Q: What are the two sequences?

A: The target, transcriptional regulator MntR: MSQEITVSKEDYLKAIIEAESEGHTVIAALLAQWLEVSAPAVTKAVKRLREDGYIEAGREGALKLTTKGREAAHRTALRHHLVERMLSEMFGMEWHQIHTEAERLEHAISPAFEAKLIEKLGEEGDCPHGNKVLPETPAQIKRRGLVALSEATENTDYVVASLYERDSGLLEFLHELGIGPKVAVRVQRRNYDNTMQIKTPNGSVTLGQSAAIRVWVRPSPGSGTRLGTADEPRRRKKT

The starting minibinder: MSKKKKDEEEDKEAKELLEALIEFLKDLARKLSDDGDDEKRRELLRWIEEFEKLMRKKRVSVDGIMDILFKMARKRRKR

Structure prediction before any mutation:
Amino acid sequence: MSQEITVSKEDYLKAIIEAESEGHTVIAALLAQWLEVSAPAVTKAVKRLREDGYIEAGREGALKLTTKGREAAHRTALRHHLVERMLSEMFGMEWHQIHTEAERLEHAISPAFEAKLIEKLGEEGDCPHGNKVLPETPAQIKRRGLVALSEATENTDYVVASLYERDSGLLEFLHELGIGPKVAVRVQRRNYDNTMQIKTPNGSVTLGQSAAIRVWVRPSPGSGTRLGTADEPRRRKKT
Amino acid sequence: MSKKKKDEEEDKEAKELLEALIEFLKDLARKLSDDGDDEKRRELLRWIEEFEKLMRKKRVSVDGIMDILFKMARKRRKR
Repeated sequence: MSQEITVSKEDYLKAIIEAESEGHTVIAALLAQWLEVSAPAVTKAVKRLREDGYIEAGREGALKLTTKGREAAHRTALRHHLVERMLSEMFGMEWHQIHTEAERLEHAISPAFEAKLIEKLGEEGDCPHGNKVLPETPAQIKRRGLVALSEATENTDYVVASLYERDSGLLEFLHELGIGPKVAVRVQRRNYDNTMQIKTPNGSVTLGQSAAIRVWVRPSPGSGTRLGTADEPRRRKKT
Repeated sequence: MSKKKKDEEEDKEAKELLEALIEFLKDLARKLSDDGDDEKRRELLRWIEEFEKLMRKKRVSVDGIMDILFKMARKRRKR
């Protein structure tokens, strides 16, 4: 028997902006799936959000955030981000455990407490998973110089820059493999079945495509840096 | 809006946050007990006691909560 879950206005707005960043056309069915609530519950919530001016209808049932809705979603994203950094920096919680706990705690955070967190932690910076405060599209992430691990060049050194944080099972899986923020990785080869052999400091592991698309990496400075020239990287002309 | 009414609303919000923090920390302490990390668990229990002392006061403020959090953060950095 499943328990009824209360989903707040903030949860709906955050889900909409996150789904938009992932390239989805946001419709009621998607929200029901993402938030694990019934279709009638979504219909009622969407109607109220529209009446309150947070969303508007687009073509073919698509839901779009208004300026007011986008501002509220951004504030919710900031609060989540601040709680994650508090859990990491003040409580010492490890990156793979933080997202779920932050979601539990963020609804208890008052504006006065949020202001104090901003004073201590700042509004900018990456969450413990390496993500920006505001959800980013893949194009925006690539513009920052990051590459999806699934698309990384073989035999090139990279460092993990960010990980998709909404899937706690994925984060726990990656953690067990030794793949996490700031970890050095290298794609050794791509296998016929679309898996990849990844070298980590803990050894070599096999990673599937579905996980690899959720890991963003940055080319390592060691690939042709001034310090790297002492190790005679063979035949590389550019860095 | 009266000053007394505003102070009562702020006190209520701070108490709700403090209760959530205490519950969260107690859950964390239980996880540390399962892992057998007695030193971290005992340290965390001391901080929980500090938060519980604050909860028993007539009024609770965000500043009081933040003072304890800053002490926790400073001790972690000295490790």

Q: Where do they meet?

A: Binder helices 1 and 3 cover a mostly helical site, where the target's hydrophobic L87, M90, F91, L105 and F113 lie among charged E89, E101, R104 and K116. The binder has 79 residues, so higher numbers always belong to the target. All structures and binding outcomes here are computed, not measured.

Q: Binder D63 forms a salt bridge with target K116, and L69 packs against M90, F91 and F113. What does D63E+L69W do?

A: It is predicted to impair binding, and no reliable pose emerges. Glutamate keeps the charge, so the bulky tryptophan is the likelier cause.

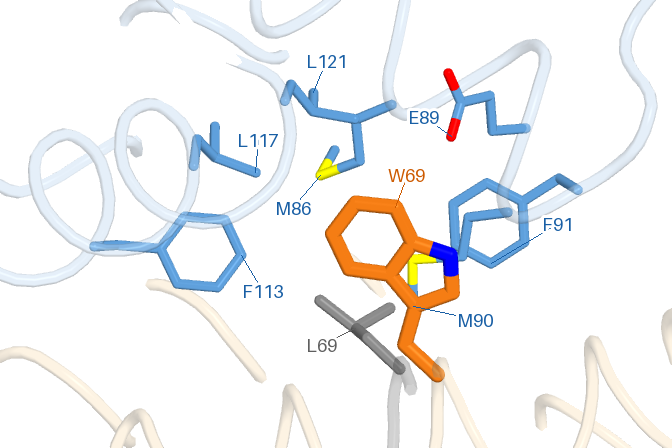
L69W near target M90, F91 and F113, with the old side chain gray, the new one orange and target residues blue. These views use one predicted model apiece and draw its polar contacts as dashes; the text goes by what most predictions agree on, which may be fewer bonds.

Q: Binder L21 touches target L105, while M66 lies against F113 and K116. What about L21I+M66N?

A: This mutant is expected to be a weaker binder, and its placement is uncertain. Short, polar asparagine may replace methionine poorly, or isoleucine's branching may alter the fit.

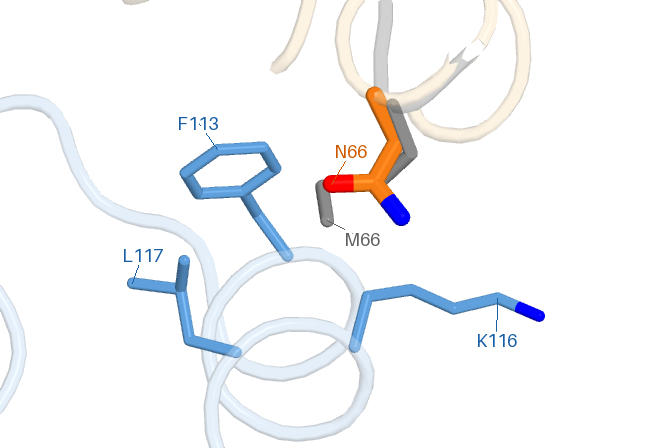
M66N beside target F113, K116 and L117.

Q: K31Y+D63P changes the binder's salt-bridge partners for target E101 and K116. How does it fare?

A: It is predicted to impair binding severely, leaving no dependable pose. Both charges disappear, and proline may also distort helix 3.

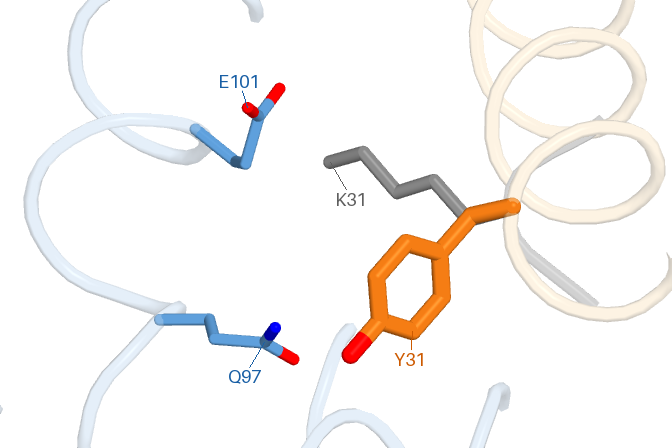
K31Y beside target Q97 and E101.

Q: Binder F24 contacts target L87 and E101. R76 hydrogen-bonds to the E89 backbone and rests on F91 and G92. And F24Y+R76W?

A: A much weaker binder is expected, with no trustworthy pose. Tyrosine may push a hydroxyl into a greasy spot, and tryptophan probably cannot reproduce arginine's hydrogen bond.

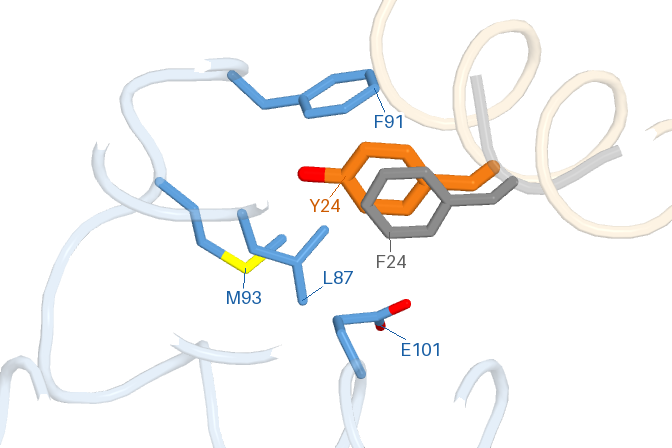
F24Y among target L87, F91, M93 and E101.

Q: M66R+L69E replaces binder residues that together cover target M90, F91, F113 and K116. What happens?

A: The pair is predicted to impair binding greatly, and the docking is unresolved. Burying charges against this hydrophobic patch is probably costly.

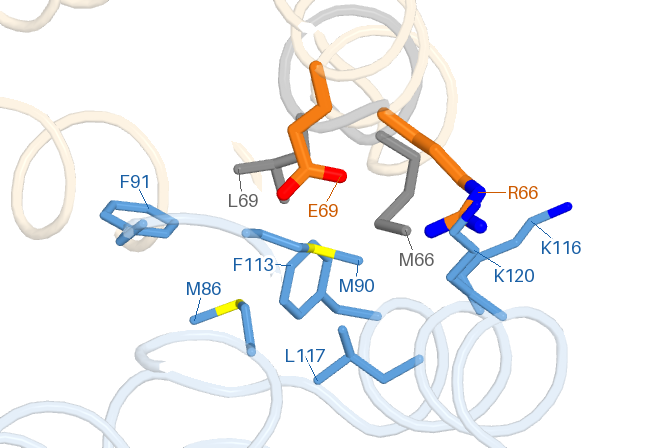
M66R+L69E, overlaid on the earlier pose, near target M90, F91, F113 and K116.

Q: F24L+D63K changes the binder's ring on target L87 and E101, and its partner for K116. The result?

A: It is expected to be a weaker binder. L24 contacts F91, M93 and E101 but not L87, while K63 finds no lasting partner. Trading a salt bridge for like charges plausibly hurts, though the mutations aren't separated.

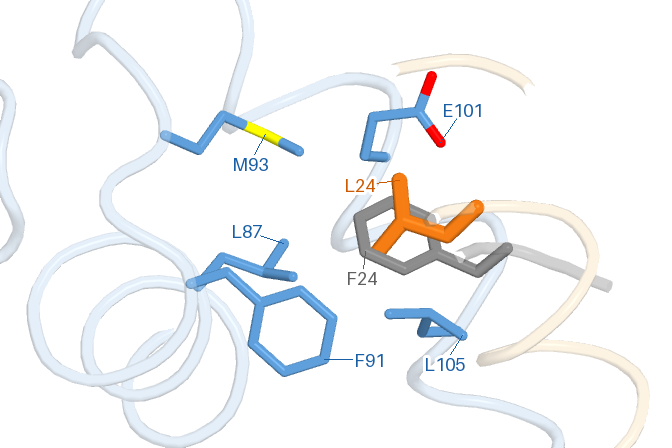
F24L among target L87, F91, M93 and E101.

Q: Binder L32 has no stable target contact, and A73 touches target M90. What does L32A+A73R give?

A: It is expected to be a much stronger binder and becomes the best design so far, so both mutations carry forward. R73 packs against E89 and M90 and forms a salt bridge with E89. That suggests arginine drives the gain, although A32, still without a contact, could help indirectly.

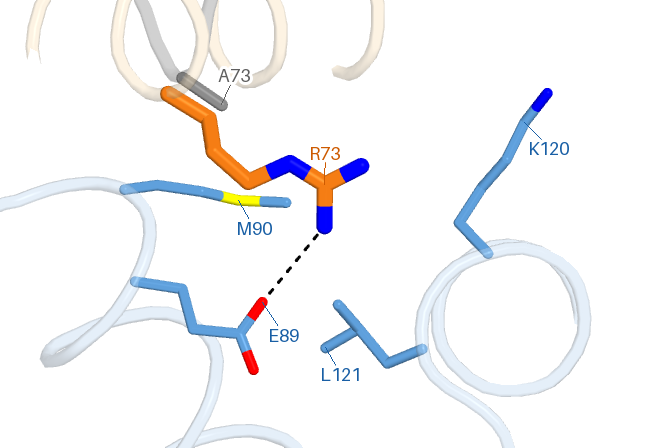
A73R beside target E89 and M90.

Q: In this design, binder F24 touches target L87, F91, M93 and E101, while R76 holds the E89 backbone and touches G92. What about F24Q+R76S?

A: It is predicted to impair binding sharply. Q24 hydrogen-bonds to E101 and its backbone and touches L105, but S76 loses hold. Binder W47 gains contact with F91 as M72 loses it. The new hydrogen bonds apparently cannot repay the lost hydrophobic packing and arginine contacts.

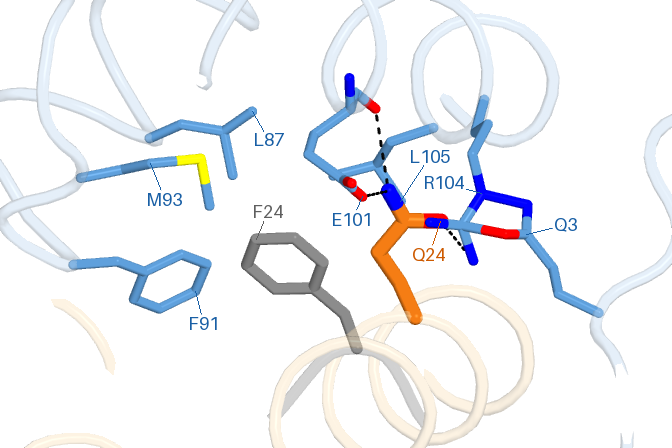
F24Q near target F91, M93, E101 and L105.

Q: Binder M66 now lies across target F113, K116, L117 and K120. What if M66Y+R76S changes it along with the arginine on E89?

A: Expect a far weaker binder from the predictions. Y66 touches M90, K116 and K120, leaving F113 and L117, and S76 again has no steady partner. Binder L17 reaches I109, but F70 loses M90 and K120, so the tyrosine may be crowding out its neighbor.

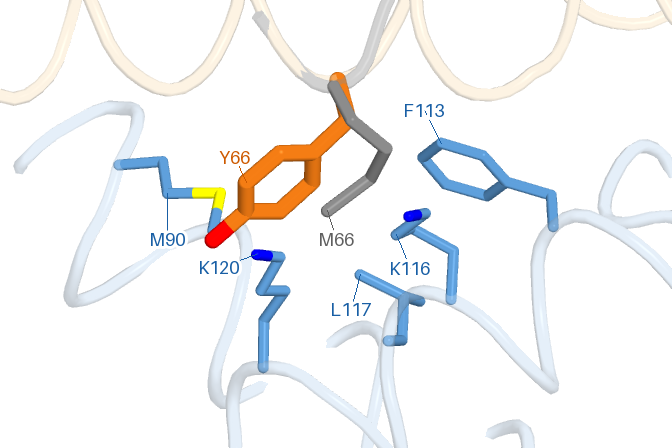
M66Y among target M90, F113, K116, L117 and K120.

Q: L69F+R76E alters the binder's leucine on target M90, F91 and F113, plus that same arginine. How does it compare?

A: This is predicted to impair binding heavily. F69 keeps those contacts and adds M86, while E76 only grazes E89, M90 and G92. Binder L17 and W47 gain contacts, but F24 and M72 lose F91, and F70 loses M90. The ring may disturb the packing, and E89 may repel the glutamate.

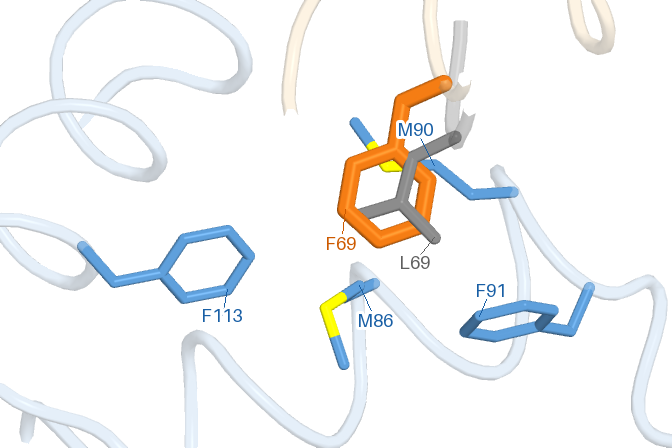
L69F among target M86, M90, F91 and F113.

Q: Binder E39 and R41, on helix 2, make no steady target contact. What does E39A+R41Y do?

A: Predicted binding is about unchanged, and neither mutation is kept. Both positions stay clear of the interface. Binder K31 loses its salt bridge with target E101, suggesting that link is dispensable.

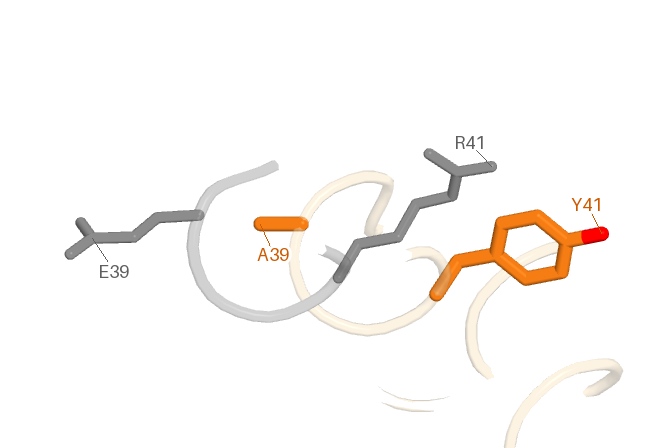
E39A+R41Y, with no target residue close enough to draw.

Q: Binder E13 touches target S110, and D63 pairs with K116. And E13D+D63E?

A: It is expected to bind about as well, so the best design so far stands. D13 still touches S110, and E63 keeps the salt bridge while packing against K116. Either acid seems to suit position 63, which adds to the suspicion of L69W earlier.

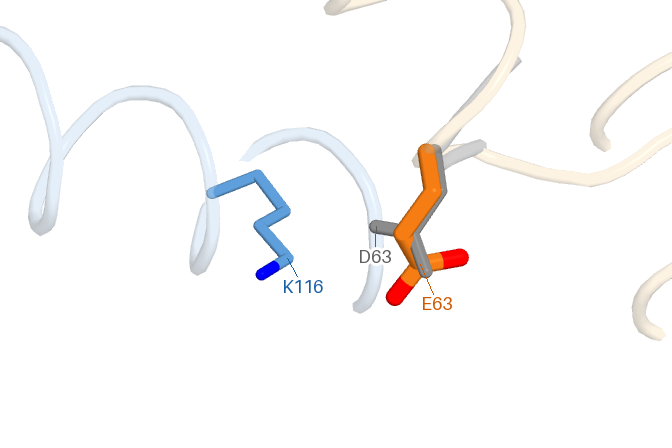
D63E beside target K116.

Q: L21W+M66Y replaces the binder's leucine on target L105 and its methionine on F113, K116, L117 and K120. What follows?

A: A much weaker binder is expected, with no reliable placement. The two large rings may not fit between the helices and the target.

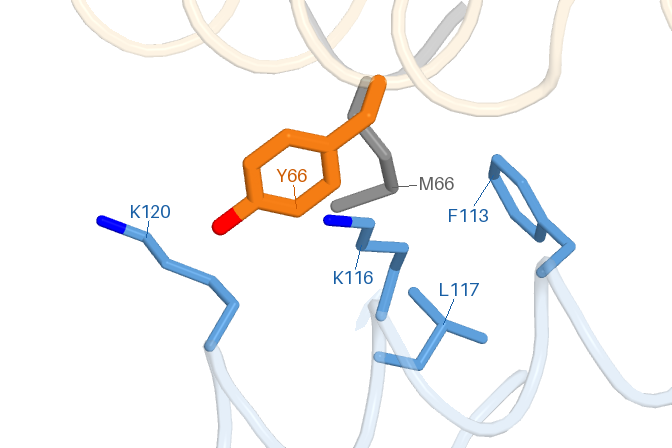
M66Y near target F113, K116, L117 and K120.

Q: Binder L17 contacts target A108 and F113, and L69 covers M90, F91 and F113. What about L17Y+L69W?

A: It is predicted to impair binding markedly. Without a dependable pose, crowding around F113 is only an inference, though it fits the other mutants with rings at 69.

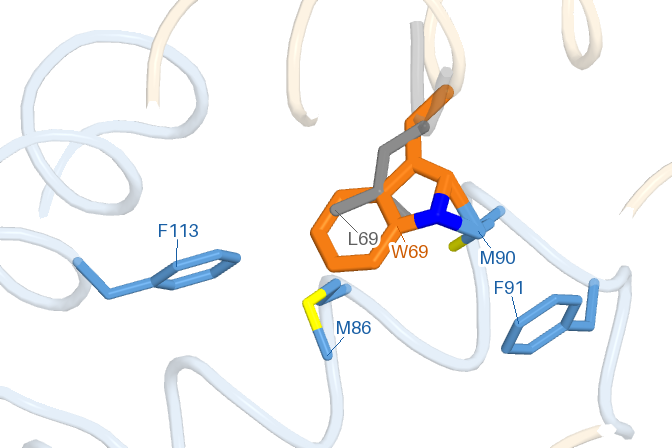
L69W among target M86, M90, F91 and F113.

Q: Binder A20 only brushes target L105 and A108, while F24 touches L87, F91, M93 and E101. How does A20K+F24L fare?

A: It is predicted to improve binding, and both mutations are kept. K20 packs against L105 and A108, probably through its hydrocarbon stem, and L24 retains all but L87. Binder L17 gains I109 and L21 gains F91, while the D27–R104 and K31–E101 salt bridges vanish. Broader packing may outweigh them. F24L also appears in a mutant expected to be weaker, so it cannot be credited alone.

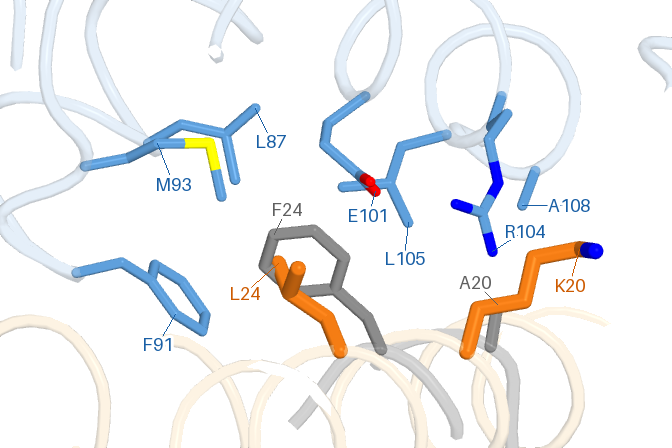
A20K+F24L near target F91, M93, E101, L105 and A108.

Q: Which design is best overall?

A: The one carrying A20K+F24L+L32A+A73R, expected to be a much stronger binder than the start, with a confidently modelled interface: MSKKKKDEEEDKEAKELLEKLIELLKDLARKASDDGDDEKRRELLRWIEEFEKLMRKKRVSVDGIMDILFKMRRKRRKR

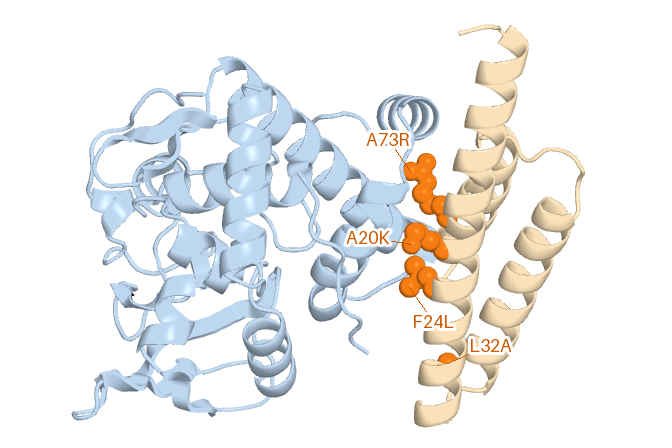
The final complex, with the target pale blue, the binder pale orange and the changed side chains as orange spheres.

Q: What does this target want from a binder?

A: The predictions favor a hydrophobic center of moderate bulk. Binder L17, L21, L24 and L25 cover target F91, M93, L105, I109 and F113, while V62, M66, L69 and F70 cover M90, F113 and their neighbors. Position 24 accepts leucine or phenylalanine.

At the rim, they favor arginines at binder 73 and 76 for target E89's side chain and backbone, an acid at 63 for K116, and a long side chain such as lysine at 20 over L105 and A108. The salt bridges from 27 and 31 appear optional.

They disfavor large rings at binder 17, 21, 66 and 69, polar or charged groups at 24, 66 and 69, lysine or proline at 63, and replacing R76. Because the mutations come in pairs, each single-position preference remains an inference.